# Antibody mutations against a bacterial winged helix protein

The target is a bacterial winged helix DNA-binding domain-containing protein.

Target sequence: MGLADLGRIDEVIHGRMRLGIMVYLSDADTADFTELKTVLEATQGNLSVHLKKLEEAGFVAIDKSFKDNKPLTRVSITPEGRKAFGAYLDAIGSLIGGKD

Starting antibody Fv, numbered sequentially along each chain: VH: QVQLVQSGAEVKKPGASVKVSCKASGYTFIDHDIHWVRQAPGQGLEWMGYIDPHYIITNYHQNFKDRVTMTRDTSISTAYMELSRLRSDDTAVYYCARMSLFDSYEVGLDPWGQGTTVTVSS VL: DIVMSQSPSSLSASVGDRVTITCKSSQSLYYVWAEKELLAWYQQKPGKSPKLLIYWASTRASGVPDRFSGSGSGTDFTLTISSLQPEDFATYYCQQSFRDYTFGQGTKLEIK

Structure prediction before any mutation:
Amino acid sequence: MGLADLGRIDEVIHGRMRLGIMVYLSDADTADFTELKTVLEATQGNLSVHLKKLEEAGFVAIDKSFKDNKPLTRVSITPEGRKAFGAYLDAIGSLIGGKD
Amino acid sequence: QVQLVQSGAEVKKPGASVKVSCKASGYTFIDHDIHWVRQAPGQGLEWMGYIDPHYIITNYHQNFKDRVTMTRDTSISTAYMELSRLRSDDTAVYYCARMSLFDSYEVGLDPWGQGTTVTVSS
Amino acid sequence: DIVMSQSPSSLSASVGDRVTITCKSSQSLYYVWAEKELLAWYQQKPGKSPKLLIYWASTRASGVPDRFSGSGSGTDFTLTISSLQPEDFATYYCQQSFRDYTFGQGTKLEIK
């Protein structure tokens, strides 16, 4: 992969917090909002902003429900999100695979 | 041109509820949290909570969580704060404010609404 | 709750003076993801809504004059007005946005 192929890196996933969200969800599949906030040590408002970007890209789905009459927001990686994350990892791996 | 316009002054009796509206214009309403801050006469600013208007995620300060409800109507770009079981020490100016962002990170509250005076008296 | 402590509670100064207001938080405000201190300063004139002056401890908001500057890190923060102007009569508040968005109690600046 030449440096001209840097365009293959997904700009939505190539953000530190959004990458962290995708990494976590690729393993967990689904997490509630509080779980993500705790694991990432993120502020609530900042996490919401980055989830919106991932949702707009189609990489996560948001389920709004209730538990014990309190709002519960759950986040799941989508099939498109898994595909995009795999492609992201492939692009990064190709870029750095020729070191040494 | 980004603007928050609040509903008018309210006079309430102890035990009642008040619902203040905050209409947003000049930006995409669901992209920014709306915070509520109050200021009692001669006192400092007191943060009450916020709502994420997209996900309907709220965060209330412990002092208000049993009495405050923050909602919104995205079709008219309006946020609401309702405070119940009013007491005389709830007399204050109530502000809404938008959480501004840069590079997807929170910056600070900008702009603020003009404020809504709520007076609680018998 | 993160407690925000401002000092002084009030001060008087003359036009042209350098003024310093401090703000201390009960815990670090450094946010790893943004690599910023989540501390903001607001100015409020009597009868008006607050106005954002400084965010991320040291970045001036749009339209804020160069005489306003912020500094500090971790738990200790300072707002400086390098040459006080008549229109700077106001109360100044710090606020953290790391957790529960609490404000300092305010510093009232009066011109002598």
């Amino acid at each position: 992969m030449g440096l001209a192929d840097l365009g293959r890196i997904d700009e939505v996933i190539h953000g530190r917090m959004r990458l962290g969200i995708m990494v976590y969800l690729s393993d967990a599949d689904t997490a509630d909002f509080t779980e993500l906030k705790t694991v990432l040590e993120a502020t609530q408002g900042n996490l919401s902003v980055h989830l919106k970007k991932l949702e707009e890209a189609g990489f996560v789905a948001i389920d709004k429900s209730f538990k014990d009459n309190k709002p519960l927001t759950r986040v799941s990686i989508t099939p498109e999100g898994r595909k995009a994350f795999g492609a992201y990892l492939d692009a990064i791996g190709s870029l750095i695979g020729g070191k040494d | 041109q980004v603007q928050l316009v609040q509903s008018g002054a309210e006079v309430k009796k102890p035990g009642a509820s008040v619902k203040v509206s905050c209409k947003a214009s000049g930006y995409t309403f669901i992209d920014h949290d709306i915070h509520w801050v109050r200021q009692a006469p001669g006192q400092g600013l007191e943060w009450m909570g916020y709502i994420d208007p997209h996900y309907i995620i709220t965060n209330y300060h412990q002092n208000f969580k049993d009495r405050v409800t923050m909602t919104r109507d995205t079709s008219i770009s309006t946020a609401y704060m309702e405070l119940s079981r009013l007491r005389s020490d709830d007399t204050a100016v109530y502000y809404c404010a938008r959480m501004s962002l840069f590079d997807s990170y929170e910056v600070g509250l900008d702009p603020w609404g003009q404020g809504t005076t709520v007076t609680v008296s018998s | 709750d993160i407690v925000m402590s401002q000092s002084p509670s009030s001060l008087s100064a003359s036009v042209g003076d350098r003024v310093t207001i401090t703000c201390k938080s009960s815990q670090s405000l450094y946010y790893v993801w943004a690599e910023k201190e989540l501390l903001a300063w607001y100015q409020q004139k009597p009868g008006k809504s607050p106005k954002l002056l400084i965010y991320w401890a040291s970045t001036r908001a749009s339209g804020v004059p160069d005489r306003f500057s912020g500094s500090g890190s971790g738990t200790d923060f300072t707002l400086t007005i390098s040459s006080l102007q008549p229109e700077d009569f106001a109360t100044y508040y710090c606020q953290q946005s790391f957790r529960d968005y609490t404000f300092g109690q305010g510093t009232k600046l009066e011109i002598k």

All structures and all gains or losses in binding are computed predictions, and none has been confirmed by measurement.

## L:W33V

The first mutant replaces L:Trp33 in CDR-L1 with valine (H: and L: mark the antibody's heavy and light chains, and target residues have no prefix). Predicted affinity falls relative to the starting design. The tryptophan rests against Arg16, Met17 and Leu40, hydrogen bonds to the Leu40 backbone, and bonds to Arg16 through its own backbone. The mutant cannot be placed confidently on the target, perhaps because valine is too small to span this patch. Tryptophan stays.

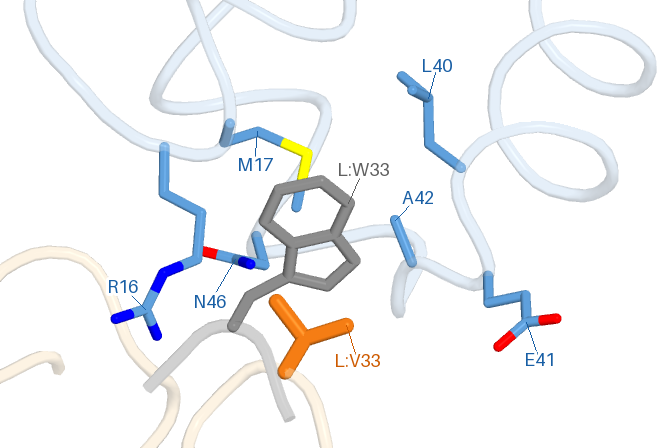
L:W33V is shown near Arg16, Met17 and Leu40, with the old side chain gray, the new one orange and target residues blue. In every panel, a dashed line is a polar contact in that particular model; the text counts only contacts that most of the models share.

## H:S104D

Aspartate replaces H:Ser104 in CDR-H3, and predicted affinity rises. The serine offers only a hydrogen bond from its backbone to Asn46. Aspartate keeps that bond, adds a similar one to His50, and forms salt bridges with Arg18 and Lys53, while neighboring H:Tyr105 settles against His50. A negative charge appears to suit this basic part of the target, and the mutation is carried forward.

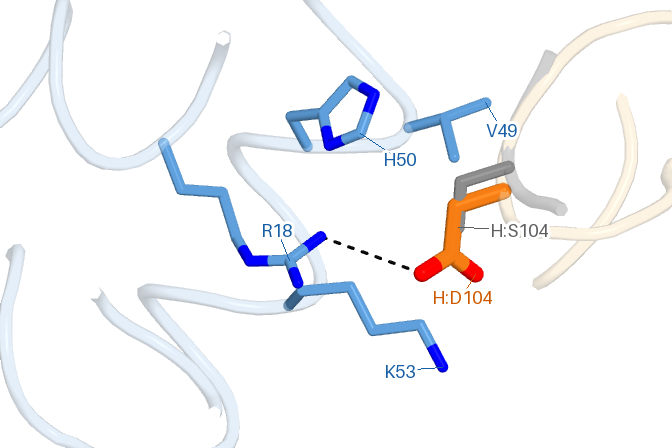
H:S104D is shown with Arg18, Val49, His50 and Lys53.

## L:Y31H

With histidine in place of L:Tyr31 in CDR-L1, predicted affinity falls far below that of the best design so far. The tyrosine lies across Ala42, Thr43 and Asn46, hydrogen bonding to Asn46 and the Thr43 backbone. No reliable binding geometry emerges for histidine, whose shorter side chain probably cannot reach the same partners. Tyrosine is kept.

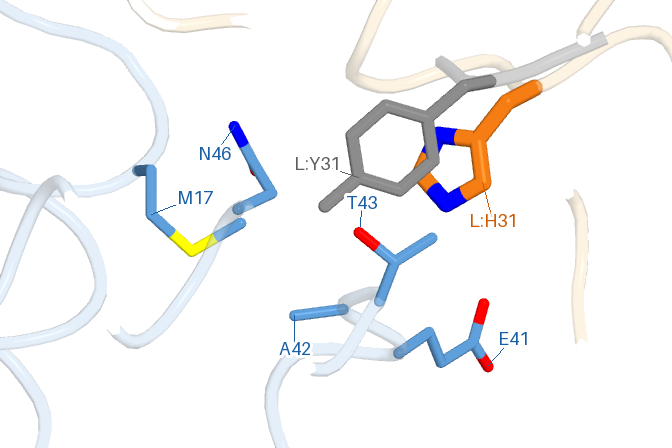
L:Y31H appears beside Ala42, Thr43 and Asn46.

## H:D104Y

Changing the newly adopted H:Asp104 to tyrosine makes predicted affinity fall sharply. The mutation removes the charge that pairs with Arg18 and Lys53 and adds a bulky ring. The mutant's placement is uncertain, so lost attraction and crowding both remain possible causes. Aspartate stays.

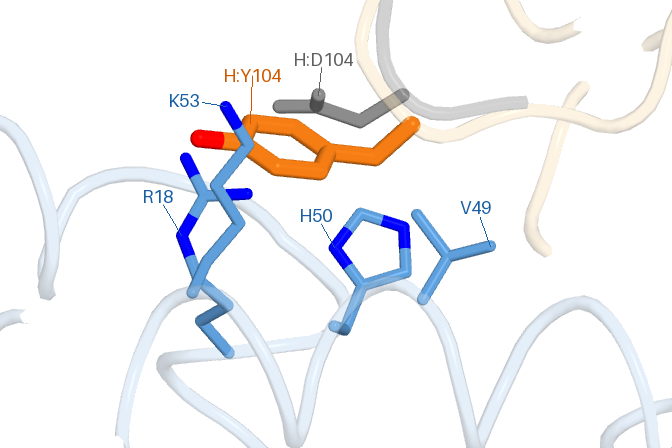
H:D104Y is laid onto the earlier design's pose near Arg18, His50 and Lys53.

## H:D52S

Predicted affinity rises when H:Asp52 in CDR-H2 becomes serine. The aspartate hydrogen bonds to Ser48 and forms a salt bridge with Lys52, whereas serine bonds to Gln44.

Other contacts shift too. H:Asp31 pairs with Lys52 and is no longer close to the like-charged Glu56, and H:Glu106 gains hydrogen bonds to Thr43 and the Gly45 backbone. The bonds from H:Tyr50 to Gln44 and from the H:Ile30 backbone to Lys52 disappear. The benefit may therefore come from the whole rearrangement. H:D52S joins H:S104D in the best design so far.

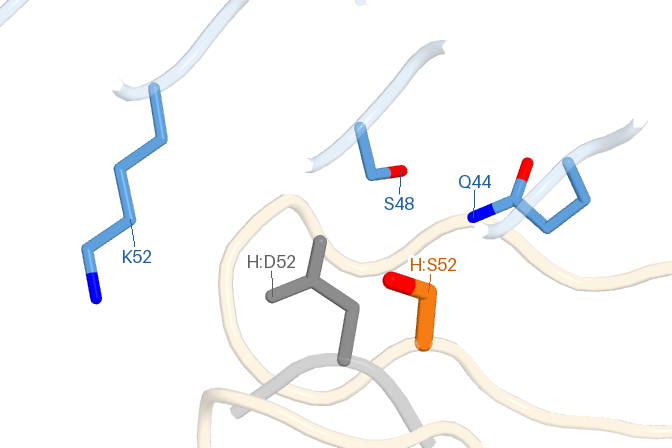
H:D52S is drawn with Gln44, Ser48 and Lys52.

## L:W33E

Glutamate in place of L:Trp33 brings a large fall in predicted affinity. A flexible, charged side chain replaces the ring that covers Arg16, Met17 and Leu40, and no convincing complex results. Any attraction to Arg16 seems a poor exchange for that nonpolar surface, and the mutation is dropped.

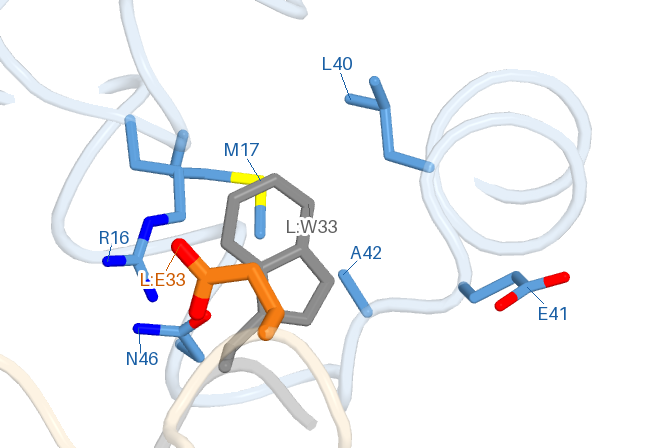
L:W33E appears with Arg16, Met17 and Leu40.

## H:Y55A

Trimming H:Tyr55 in CDR-H2 to alanine makes predicted affinity fall steeply. The tyrosine nestles against Ser48, Leu51 and Ile62, where a target helix meets a strand. It hydrogen bonds to Glu55 and the Lys52 backbone, and its own backbone bonds to Thr73. The mutant has no dependable bound position, plausibly because a methyl group leaves this site unfilled. Tyrosine is retained.

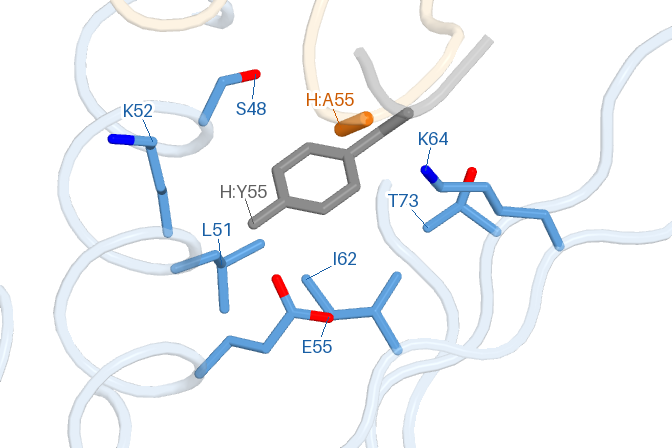
H:Y55A is shown among Ser48, Leu51, Glu55 and Ile62.

## L:W33H

Histidine replaces L:Trp33, and predicted affinity falls markedly. Like tryptophan, histidine has a ring nitrogen that could donate a hydrogen bond to the Leu40 backbone, yet the mutant cannot be positioned reliably. Its smaller, more polar ring probably covers too little of Arg16, Met17 and Leu40. The mutation is set aside.

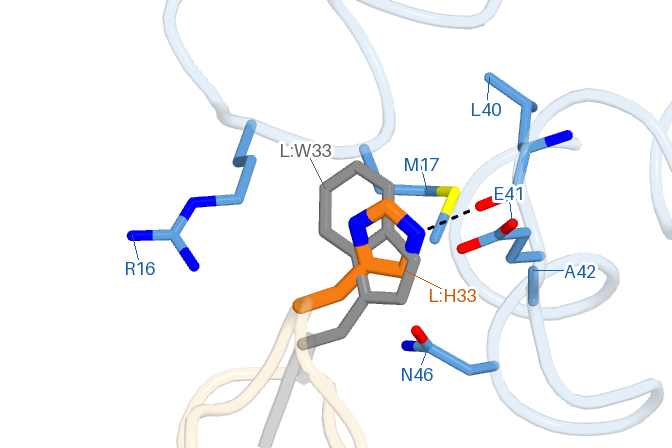
L:W33H is drawn beside Arg16, Met17 and Leu40.

## H:Y55N

When H:Tyr55 becomes asparagine, predicted affinity falls by a wide margin. An amide can form hydrogen bonds, but this one is presumably too short to reach Glu55 while also covering Leu51 and Ile62. The bound arrangement is unresolved, and tyrosine stays.

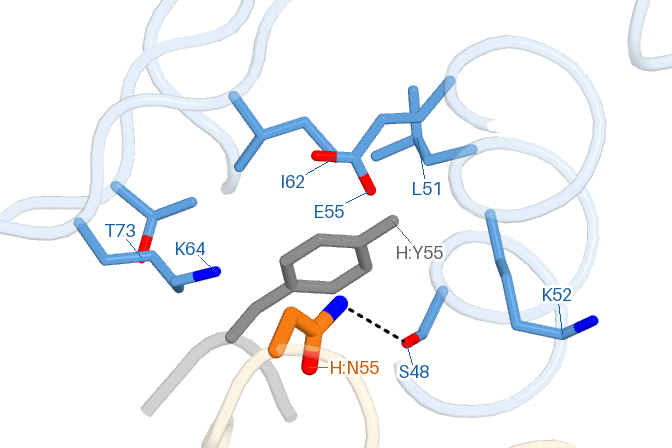
H:Y55N appears with Leu51, Lys52, Glu55 and Ile62.

## H:H54E

Replacing H:His54 in CDR-H2 with glutamate causes a steep fall in predicted affinity. In the best design so far, this histidine bonds to Lys64 through its backbone, which glutamate could also do. The contacts therefore do not explain the result, and the mutant gives no trustworthy complex to inspect. Histidine is kept.

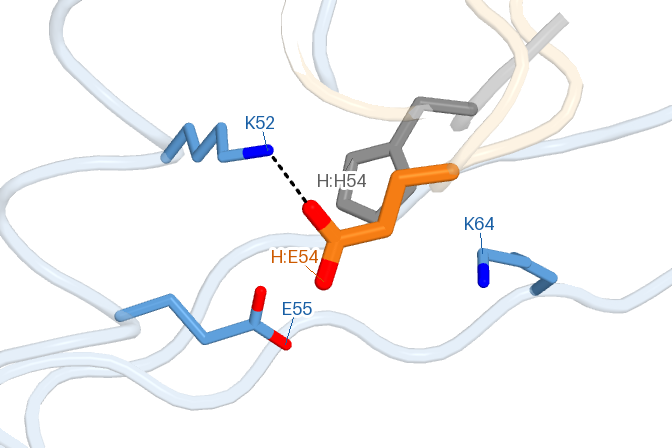
H:H54E is shown near Lys52, Glu55 and Lys64.

## L:W33F

Predicted affinity falls sharply with phenylalanine in place of L:Trp33. Phenylalanine is aromatic and nonpolar, but it is smaller and has no ring nitrogen to bond to the Leu40 backbone. Like valine, glutamate and histidine, it leaves the binding geometry uncertain. Together these mutants suggest that the site favors the size and hydrogen bonding of tryptophan, which remains in place.

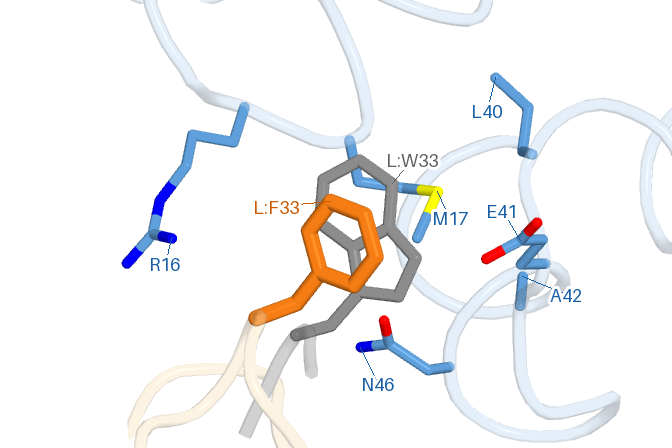
L:W33F is pictured with Arg16, Met17 and Leu40.

## H:I56T

Threonine replaces H:Ile56 in CDR-H2, and predicted affinity falls greatly. The isoleucine only grazes Lys64, Pro71 and Thr73, so its contacts cannot account for the loss or for the mutant's uncertain placement. It may help shape the loop that presents H:Tyr55 and H:Ile57. The mutation is not adopted.

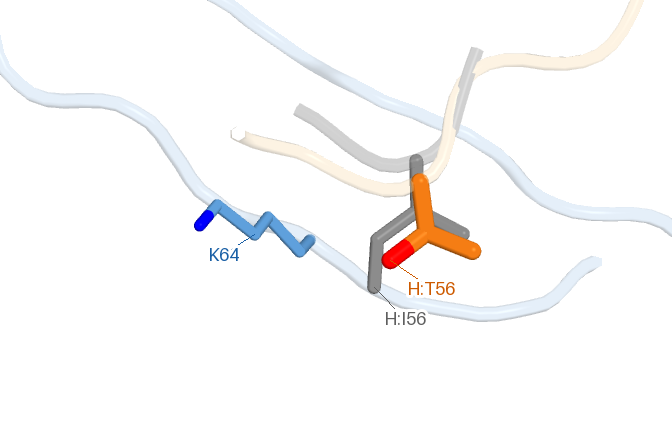
H:I56T is superimposed on the earlier design's pose beside Lys64.

## H:Y55H

Exchanging H:Tyr55 for histidine gives a large fall in predicted affinity. A ring is preserved, but no well-defined complex emerges. As with alanine and asparagine, the side chain probably lacks the reach to combine contact with Leu51 and Ile62 and a bond to Glu55. Tyrosine again stays.

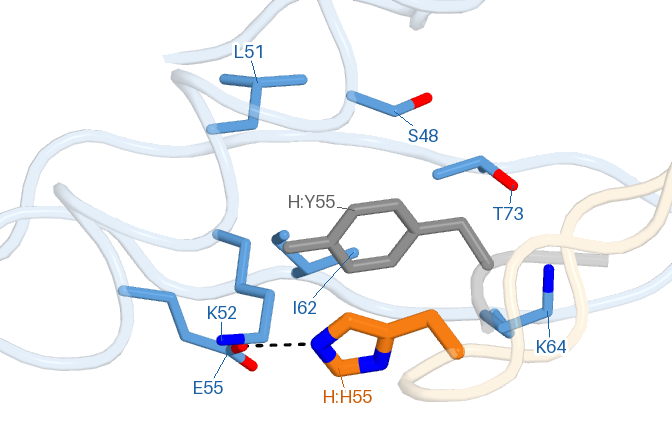
H:Y55H is drawn among Leu51, Glu55 and Ile62.

## L:Y31F

Phenylalanine replaces L:Tyr31, removing just a hydroxyl group, and predicted affinity falls steeply. The ring still lies against Ala42, Thr43 and Asn46 and now meets Met17, but the hydrogen bonds to Asn46 and the Thr43 backbone are gone.

Among the changes elsewhere, H:Asp104 loses its contacts with Asn46 and Val49, H:Tyr50 takes over the Gln44 bond from H:Ser52, and H:Asp31 again sits close to Glu56. Taken with the histidine mutant, this suggests that the site needs a precisely placed hydroxyl. The mutation is dropped.

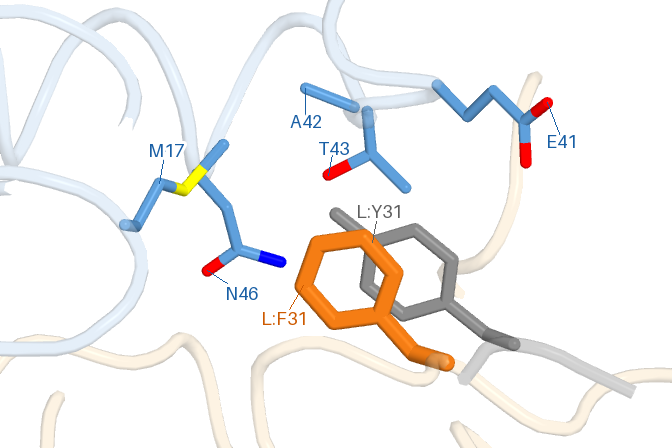
L:Y31F appears with Met17, Ala42, Thr43 and Asn46.

## H:H54D

With aspartate in place of H:His54, predicted affinity falls sharply. The mutant cannot be placed with confidence, and the original backbone bond to Lys64 again offers no explanation. Since both acidic replacements fare badly, repulsion from nearby Glu55 is one possibility. Histidine remains.

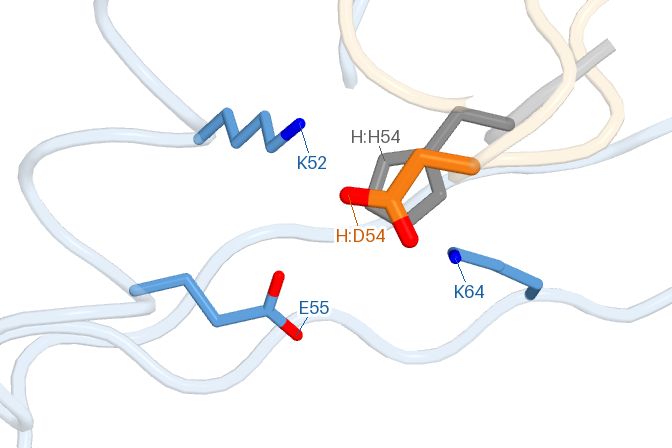
H:H54D is pictured beside Lys52, Glu55 and Lys64.

## L:F98R

Arginine replaces L:Phe98 in CDR-L3, and predicted affinity rises. The phenylalanine merely brushes Thr43, whereas arginine forms a salt bridge with Glu41 and hydrogen bonds to its backbone. H:Tyr50 also regains its bond to Gln44. A long, positive side chain seems well matched to this acidic loop residue, and the mutation is kept.

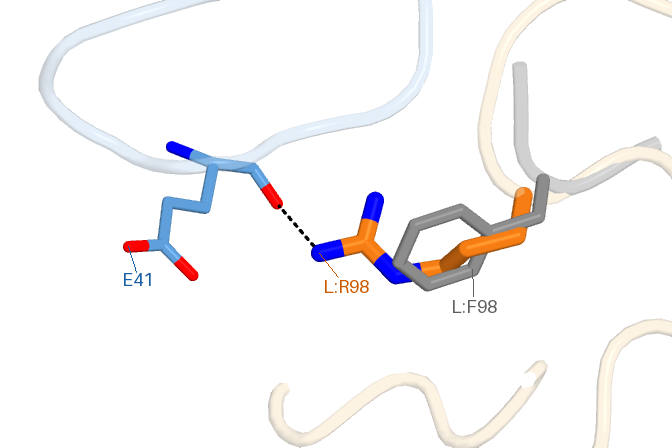
L:F98R is shown with Glu41.

## H:D52S, H:S104D and L:F98R together

The best design overall carries these three mutations. Its predicted affinity is far above that of the starting design, and its interface is modelled with moderate confidence.

Final sequence: VH: QVQLVQSGAEVKKPGASVKVSCKASGYTFIDHDIHWVRQAPGQGLEWMGYISPHYIITNYHQNFKDRVTMTRDTSISTAYMELSRLRSDDTAVYYCARMSLFDDYEVGLDPWGQGTTVTVSS VL: DIVMSQSPSSLSASVGDRVTITCKSSQSLYYVWAEKELLAWYQQKPGKSPKLLIYWASTRASGVPDRFSGSGSGTDFTLTISSLQPEDFATYYCQQSRRDYTFGQGTKLEIK

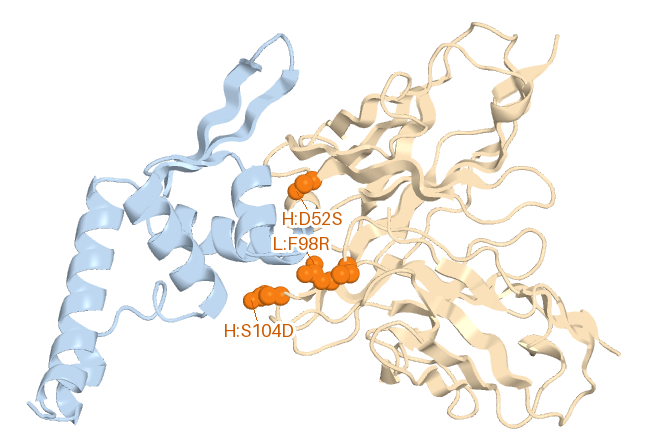
The whole final complex is shown with the target pale blue, the antibody pale orange and the side chains changed by H:D52S, H:S104D and L:F98R as orange spheres.

## What the target wants from a binder

The predictions favor three aromatic anchors that combine packing with hydrogen bonding: L:Trp33 over Arg16, Met17 and Leu40, L:Tyr31 against Thr43 and Asn46, and H:Tyr55 among Leu51, Glu55 and Ile62. Every replacement tried at these positions lowers predicted affinity, even when it is another aromatic residue.

Around the anchors, the predictions favor complementary charges, with H:Asp104 facing Lys53, H:Asp31 facing Lys52 and L:Arg98 facing Glu41. Beside Gln44, which H:Tyr50 and H:Ile57 also contact, they prefer the small, neutral H:Ser52 to aspartate.

They argue against shrinking an anchor, removing the hydroxyl of L:Tyr31, replacing H:Asp104 with tyrosine, or putting an acid in place of H:His54. They also favor keeping H:Ile56 over the more polar threonine, despite its slight contact with the target.